# Mutating a minibinder against glutaredoxin

The binder covers a patch of glutaredoxin from Georgenia formed by a largely nonpolar loop and the neighbouring strand, loop and helix surfaces. All structures and binding effects here come from computation, and none has been tested by experiment.

Target: MTTRITIVTTPVCHFQEEVRQTLDALARDYPLEVREVALDSREGHALVNAHRPAMMPLVLVDDVYLSEGPLARRSLEGLLLARHEAVPAGR

Starting binder, 92 residues: SRALRRLLEEVKDPDLREYILEVAREIAGVKKSEVDVNDSQAVFERVKRARERYEERYGSERVERLLSNHLINFAITGALVEYLKEVLRRQQ

This is the structural model for those sequences.
């Protein structure tokens, strides 16, 4: 089961590289599909207007808000573990 | 703070300048026992808390108007994060 990550970015983004590194690390252990959306796009504007983050990058997991600015690994990994627990609950 | 000084050179609106300076004044009082400078999320959350305290004192309508431009909002947040890091590092 692949988890879709949307990251909304700008050319100048205080936390962006740190967040990319976290996503890259987690992608080694979990099936992630990461797509990057520029703020300077129709979808980027819509997402920022909808979520109104205080800082970039804005991160969504399966279209649900997760974080803005820095991303703690534990926040995303906890969500990913919960998804795997829910899926194998019938085992 | 180099980042904060650069920001203030570009911001001409007196009300927005007052906002930045007032929030920065609270940040200047943050102690290293309160926030680990190496924890990016804790630093970011402490800056957000300082912004929330300003909003509690002066009203959400004022803050919404001052920060309505997303790019200005992001620049202010980034400068305040760098300022808090500097404040904490001086206590090392």
């Amino acid at each position: 089961m692949t988890t879709r990550i949307t990251i909304v970015t700008t050319p100048v983004c205080h936390f962006q590289e740190e967040v990319r590194q976290t996503l890259d690390a987690l992608a080694r252990d979990y099936p992630l599909e990461v797509r990057e959306v520029a703020l300077d796009s129709r979808e980027g504007h819509a997402l920022v207007n909808a979520h109104r983050p205080a800082m970039m990058p804005l991160v969504l997991v399966d279209d649900v808000y997760l974080s803005e600015g820095p991303l703690a690994r534990r926040s995303l990994e906890g969500l990913l573990l919960a998804r795997h627990e829910a899926v194998p609950a019938g085992r | 703070s180099r980042a904060l000084r650069r920001l203030l050179e570009e911001v001409k609106d007196p009300d927005l300048r007052e906002y930045i300076l007032e929030v920065a004044r609270e940040i200047a009082g943050v102690k290293k026992s309160e926030v680990d400078v190496n924890d990016s999320q804790a630093v970011f959350e402490r800056v957000k808390r300082a912004r929330e305290r300003y909003e509690e004192r002066y009203g959400s309508e004022r803050v919404e108007r001052l920060l309505s431009n997303h790019l200005i909002n992001f620049a202010i947040t980034g400068a305040l994060v760098e300022y808090l890091k500097e404040v904490l590092r001086r206590q090392q």

At the start, the binder's helices 3 and 5 meet the target's P53–M56 loop and its E68–A72 stretch. Each candidate adds mutations to the running best and is compared with it.

## F44R and N73L

Binder F44, in helix 3, packs on target M55, E68 and P70, while N73, in helix 5, grazes target P53 and A54. What do F44R and N73L do?

Prediction: The candidate is expected to bind far worse, and no reliable pose emerges. A charge may suit the nonpolar M55 and P70 poorly, though either mutation could be responsible.

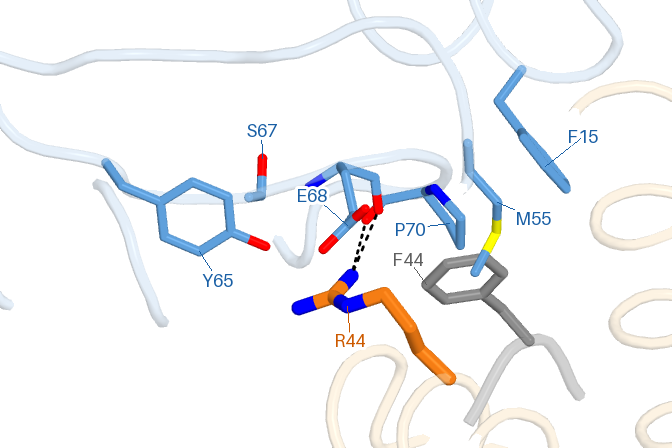
F44R beside target M55, E68 and P70, with the old side chain gray, the new one orange and target residues blue. Only one of the repeated predictions is pictured each time, with dashes for its possible hydrogen bonds; a bond that most other predictions lack is treated as absent in the text.

## H70N and F74L

In binder helix 5, H70 rests on target V48 and hydrogen-bonds to N49, and F74 lies across the target's P53–M56 loop. How do H70N and F74L fare?

Prediction: The modelled interaction gets much weaker. N70 loses the bond to target N49, and L74 no longer reaches P53. Both smaller side chains probably cover the surface less fully.

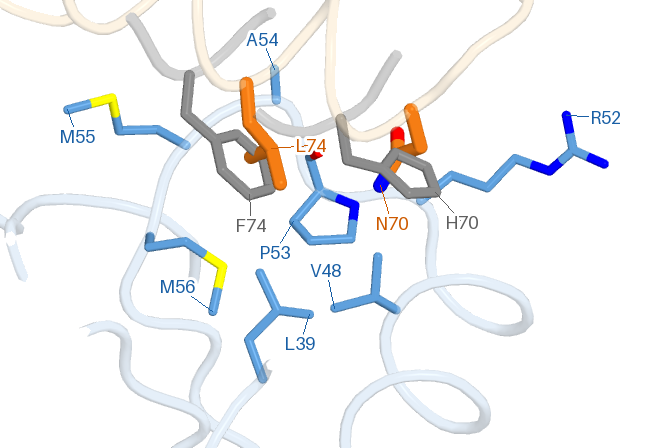
H70N and F74L near target V48 and P53–M56.

## L71Y and G78L

Also in helix 5, binder L71 brushes target L39, and G78 barely meets H14 and M55. What follows from L71Y and G78L?

Prediction: Computed binding is about the same, so the starting design remains the running best. Y71 packs on target L39 and hydrogen-bonds to D40, while L78 packs on H14 and M55. Why these contacts bring no gain is unclear.

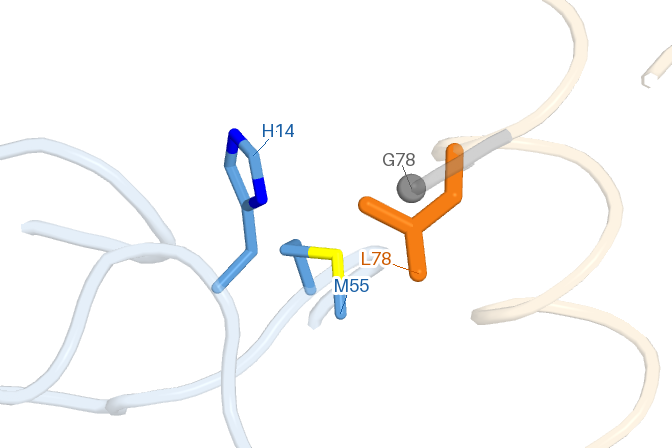
G78L beside target H14 and M55.

## A42E and F44Y

In helix 3, binder A42 has no lasting target contact, and F44 sits on target M55, E68 and P70. What about A42E with F44Y?

Prediction: This candidate is predicted to bind better and becomes the running best. Y44 keeps the packing, reaches target F15 and hydrogen-bonds to E68, while E42 makes no steady contact. A ring tipped with a hydroxyl plausibly suits a nonpolar patch with an acidic edge, although neither mutation is tried alone.

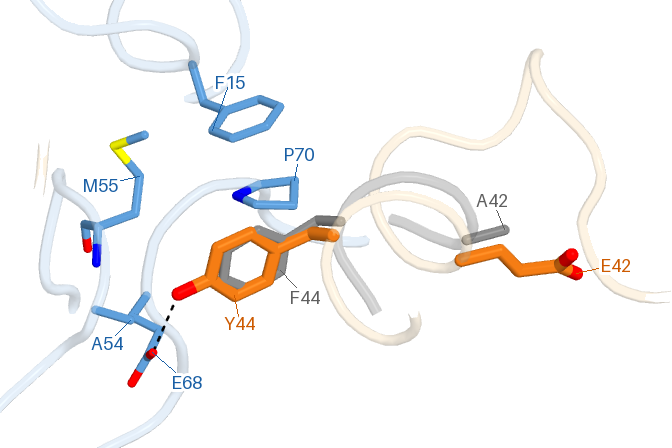
A42E and F44Y, with target F15, M55, E68 and P70.

## K48H and N73F

Binder K48, in helix 3, forms a salt bridge with target E68, and N73 skims P53 and A54. How does the complex respond to K48H and N73F?

Prediction: Modelled binding is far weaker, with no dependable pose. Mostly neutral histidine would be a poor partner for target E68, and a rigid ring at 73 may fit badly against the loop.

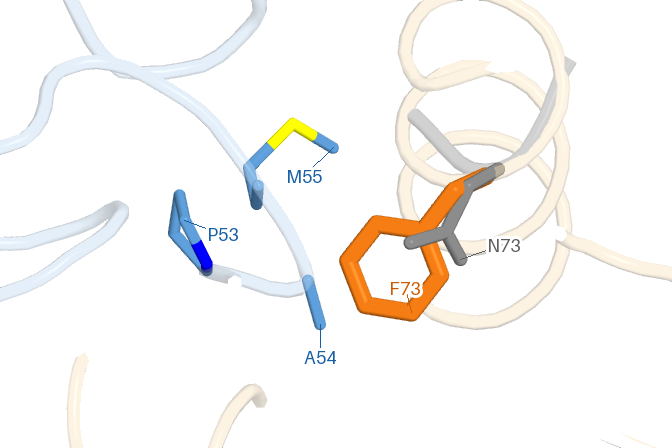
N73F laid onto the earlier design's pose, beside target P53, A54 and M55.

## Y44M and E82H

Binder Y44 packs on target F15, M55, E68 and P70 and hydrogen-bonds to E68. E82, in helix 5, touches and hydrogen-bonds to target H14. What happens with Y44M and E82H?

Prediction: The modelled interaction gets weaker. M44 packs on target A54, M55 and P70 but loses F15 and E68, and H82 has no steady partner. The lost hydrogen bonds and ring packing may explain the decline.

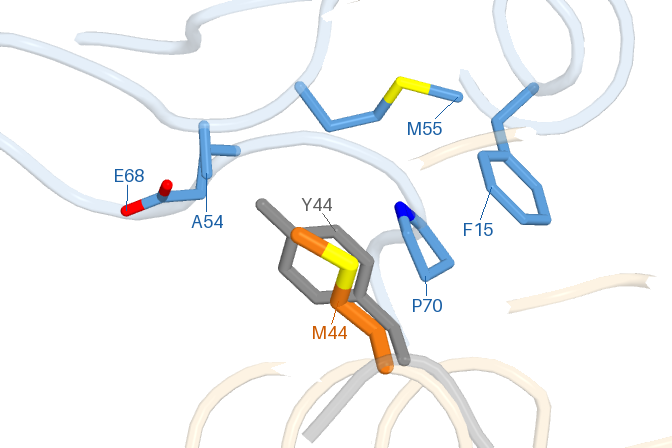
Y44M among target F15, A54, M55, E68 and P70.

## Q41D and F74Y

Binder Q41, in helix 3, now only grazes target P70, L71 and A72, while F74 covers P53–M56. Where do Q41D and F74Y lead?

Prediction: Expected binding is much worse. D41 just brushes target P70, and Y74 loses P53. The hydroxyl may be unwelcome on this nonpolar surface, as may a charge at 41.

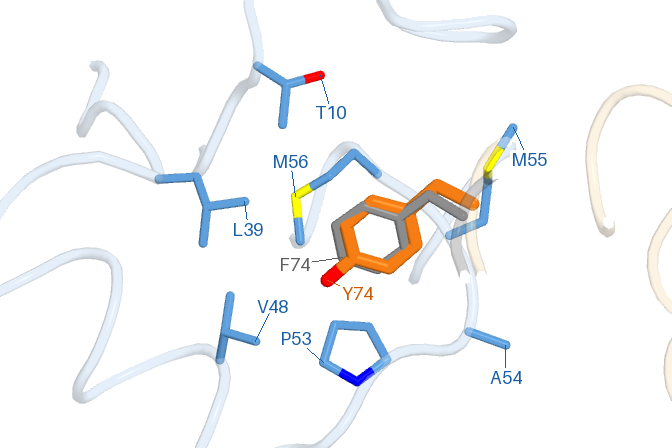
F74Y against target P53–M56, with L39 and V48.

## Q41S and F74V

With the same light contact at binder Q41 and broad packing at F74, what do Q41S and F74V give?

Prediction: The candidate is predicted to bind far worse and finds no convincing pose. Valine is probably too short to span the target loop, though serine may contribute.

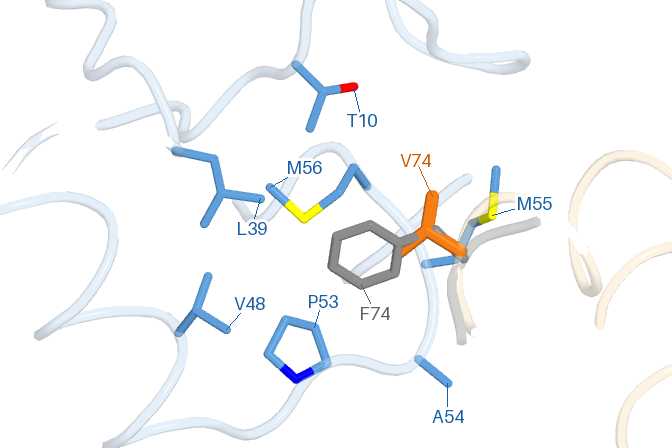
F74V with target L39, V48 and P53–M56.

## K48R and V81A

Binder K48 pairs with target E68, and V81, in helix 5, packs on target F15. What is the effect of K48R and V81A?

Prediction: The computed interaction weakens sharply. R48 keeps the salt bridge and adds a hydrogen bond to target Y65, but A81 loses F15. Binder S40 also leaves target F15, and binder Y44 loses its bond to E68. Uncovering F15 may be costly, or arginine may disturb the arrangement around E68.

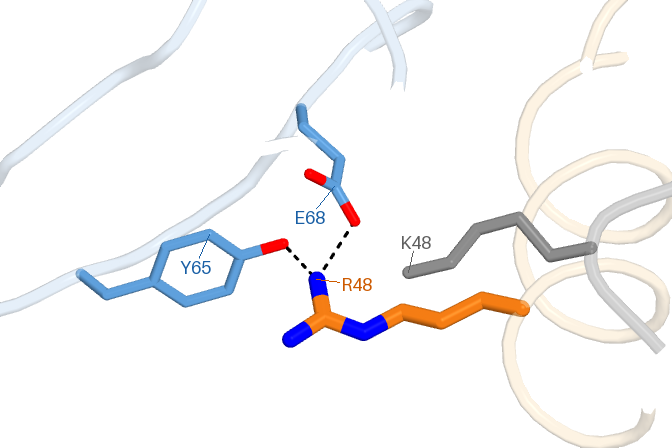
K48R beside target Y65 and E68.

## N73R and V81F

Binder N73 hardly touches target P53 and A54, and V81 rests on target F15. How do N73R and V81F compare?

Prediction: The modelled interaction gets stronger, making this the running best. R73 hydrogen-bonds to the target's P53 backbone and packs on A54, and F81 packs on F15. Elsewhere, binder D39 gains a salt bridge to target R74. A long hydrogen-bond donor at 73 and a larger nonpolar face at 81 could both help.

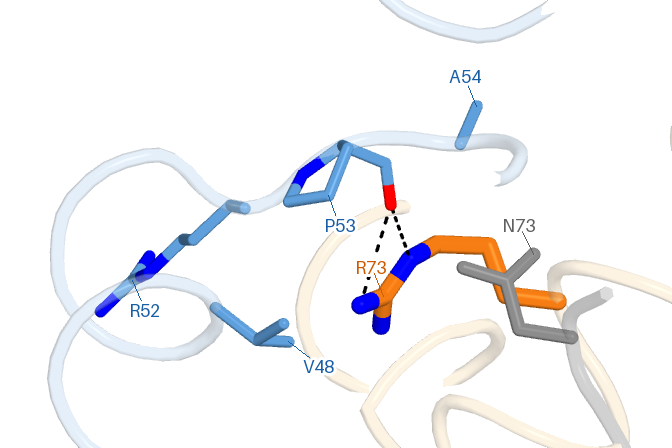
N73R near target R52, P53 and A54.

## E64D and E82Y

Binder E64, in helix 4, grazes target R52, and E82 now barely reaches target H14. What comes of E64D and E82Y?

Prediction: Expected binding hardly changes, and the running best stays. Both new residues remain marginal contacts, which may explain the tolerance, although binder K48 loses its bridge to target E68.

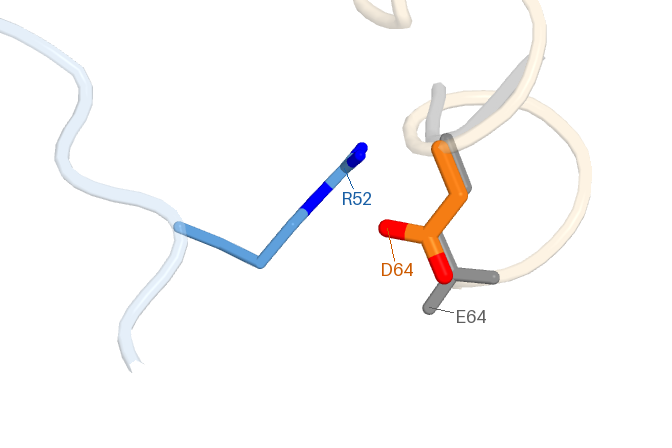
E64D beside target R52.

## D39F and E42A

Binder D39, in a loop, forms a salt bridge with target R74, which binder E42 also brushes. What do D39F and E42A bring?

Prediction: Predicted binding is far worse, without a trustworthy pose. Both acids near the positive target R74 are gone, so lost charge pairing is a likely cause.

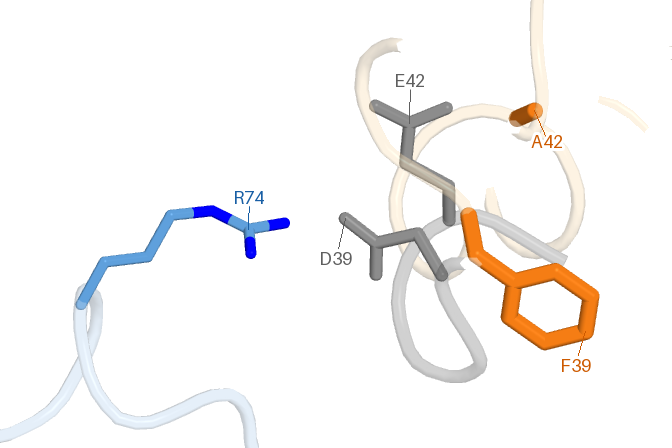
D39F and E42A laid onto the earlier design's pose, near target R74.

## R73K and G78F

Binder R73 hydrogen-bonds to the target's P53 backbone and packs on A54, while G78 scarcely touches target M55. What results from R73K and G78F?

Prediction: This candidate is expected to bind better and takes over as the running best. K73 preserves arginine's contacts, and F78 packs on target H14 and F15. The ring may fill space that glycine leaves empty, reaching F15 as leucine does not, but the mutations' shares cannot be separated.

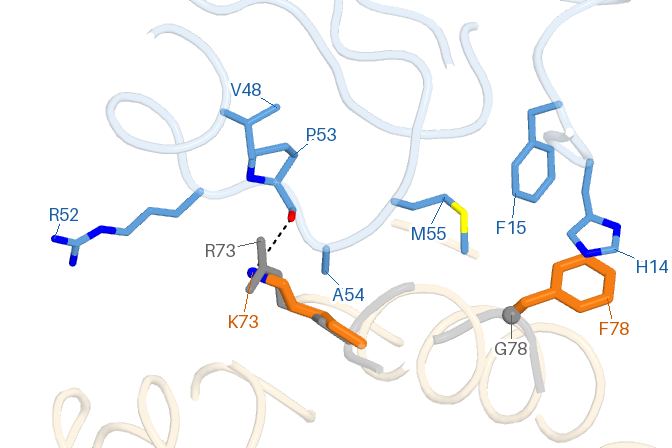
R73K and G78F with target H14, F15, P53 and A54.

## Q41L and F78N

Binder Q41 now packs on target A72 and hydrogen-bonds to its backbone and to S75. F78 lies on target H14 and F15. How do Q41L and F78N perform?

Prediction: The modelled interaction gets weaker. L41 only skims the target, and N78 trades H14 and F15 for M55. Looser packing at both positions is a plausible cause.

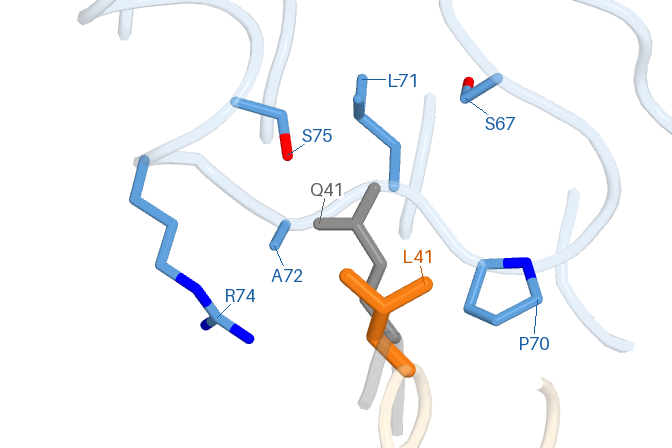
Q41L near target P70, A72, R74 and S75.

## S40A and F78Q

Binder S40, in helix 3, packs on target P70, and F78 covers target H14 and F15. What changes with S40A and F78Q?

Prediction: The candidate is predicted to bind worse. A40 still meets target P70, but Q78 keeps only H14, and binder K48 loses its salt bridge. A polar amide probably replaces the ring poorly beside target F15.

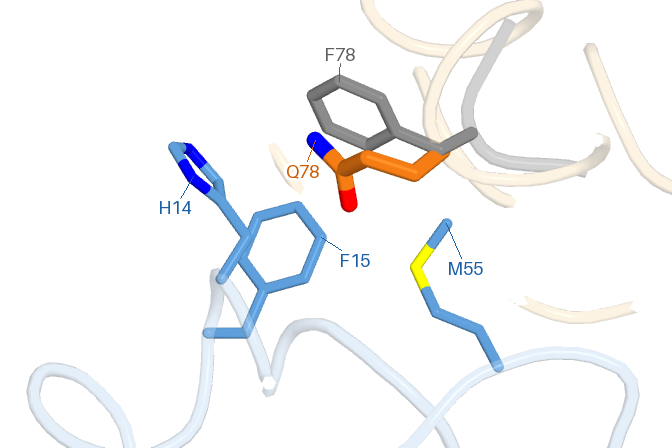
F78Q beside target H14, F15 and M55.

## F74R and F81Y

Binder F74 packs on target A54, M55 and M56, and F81 on target F15. What happens under F74R and F81Y?

Prediction: Computed binding is weaker. Both new residues keep those partners, but salt bridges to target E68 and R52 disappear, and binder K73 shifts its backbone bond from target P53 to R52. Added polarity on nonpolar surfaces may unsettle the fit.

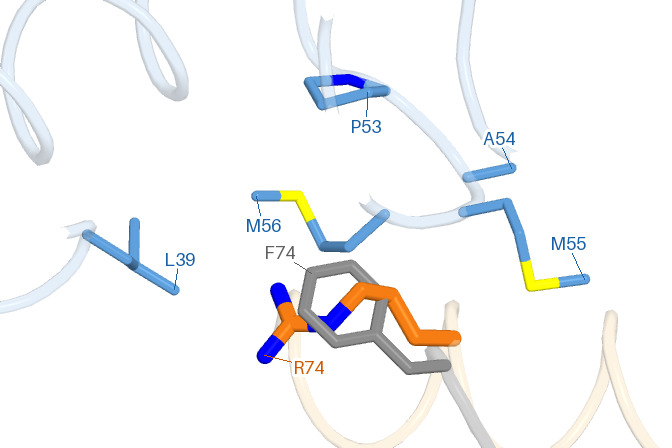
F74R against target A54, M55 and M56.

## Q41V and R51M

In helix 3, binder Q41 hydrogen-bonds to target A72 and S75, and R51 grazes target A54. How do Q41V and R51M fare?

Prediction: The modelled interaction is about as strong as before, so the running best stands. V41 packs on target P70, L71 and A72, perhaps offsetting the lost hydrogen bonds, while M51 stays peripheral.

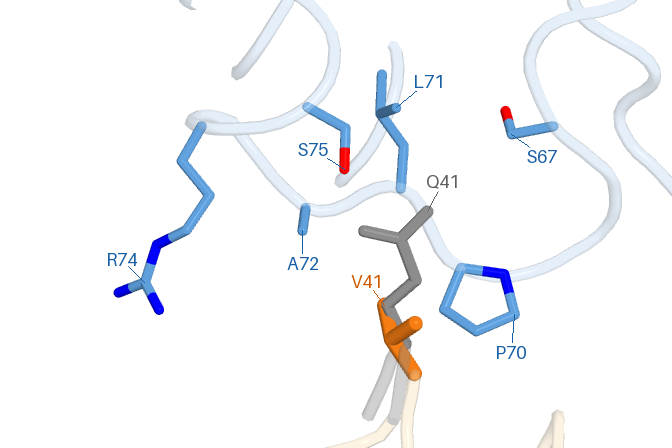
Q41V beside target P70, L71, A72 and S75.

## The overall best design

The best design carries A42E, F44Y, N73K, G78F and V81F. It has a confidently modelled interface and is predicted to bind far better than the start.

Final binder: SRALRRLLEEVKDPDLREYILEVAREIAGVKKSEVDVNDSQEVYERVKRARERYEERYGSERVERLLSNHLIKFAITFALFEYLKEVLRRQQ

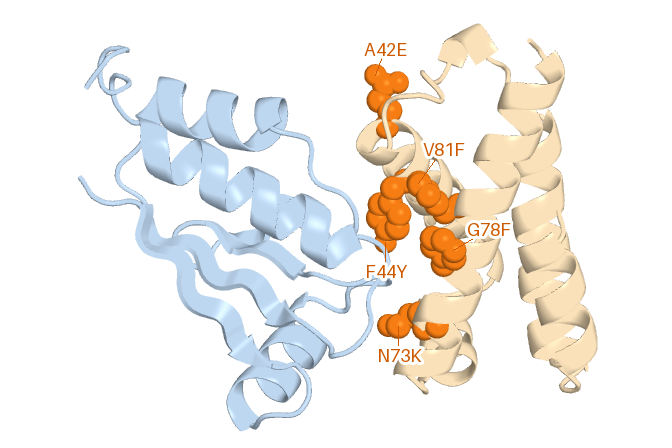
The final complex, with the target pale blue, the binder pale orange and side chains that differ from the start as orange spheres.

## What this target wants

The predictions favor an aromatic core on the binder: F74 over target A54–M56, F78 and F81 around target F15, and Y44 on target M55 and P70 with a hydrogen bond to E68. Along the target's loop, they favor lysine or arginine at binder 73 to reach the P53 backbone, alongside the unchanged T77 bonding to the A54 backbone and H70 resting on V48.

Around that core, the favored design pairs binder D39 with target R74, binder K48 with target E68 and, less critically, binder E64 with target R52. Binder 41 appears to accept either hydrogen-bonding glutamine or close-packing valine.

Since mutations come in pairs, individual effects remain inferences. Still, the predictions argue against replacing binder F74, dropping the ring at 44, shrinking 81, placing amides at 78 or nonpolar residues at 73, and removing the acids that face target R74.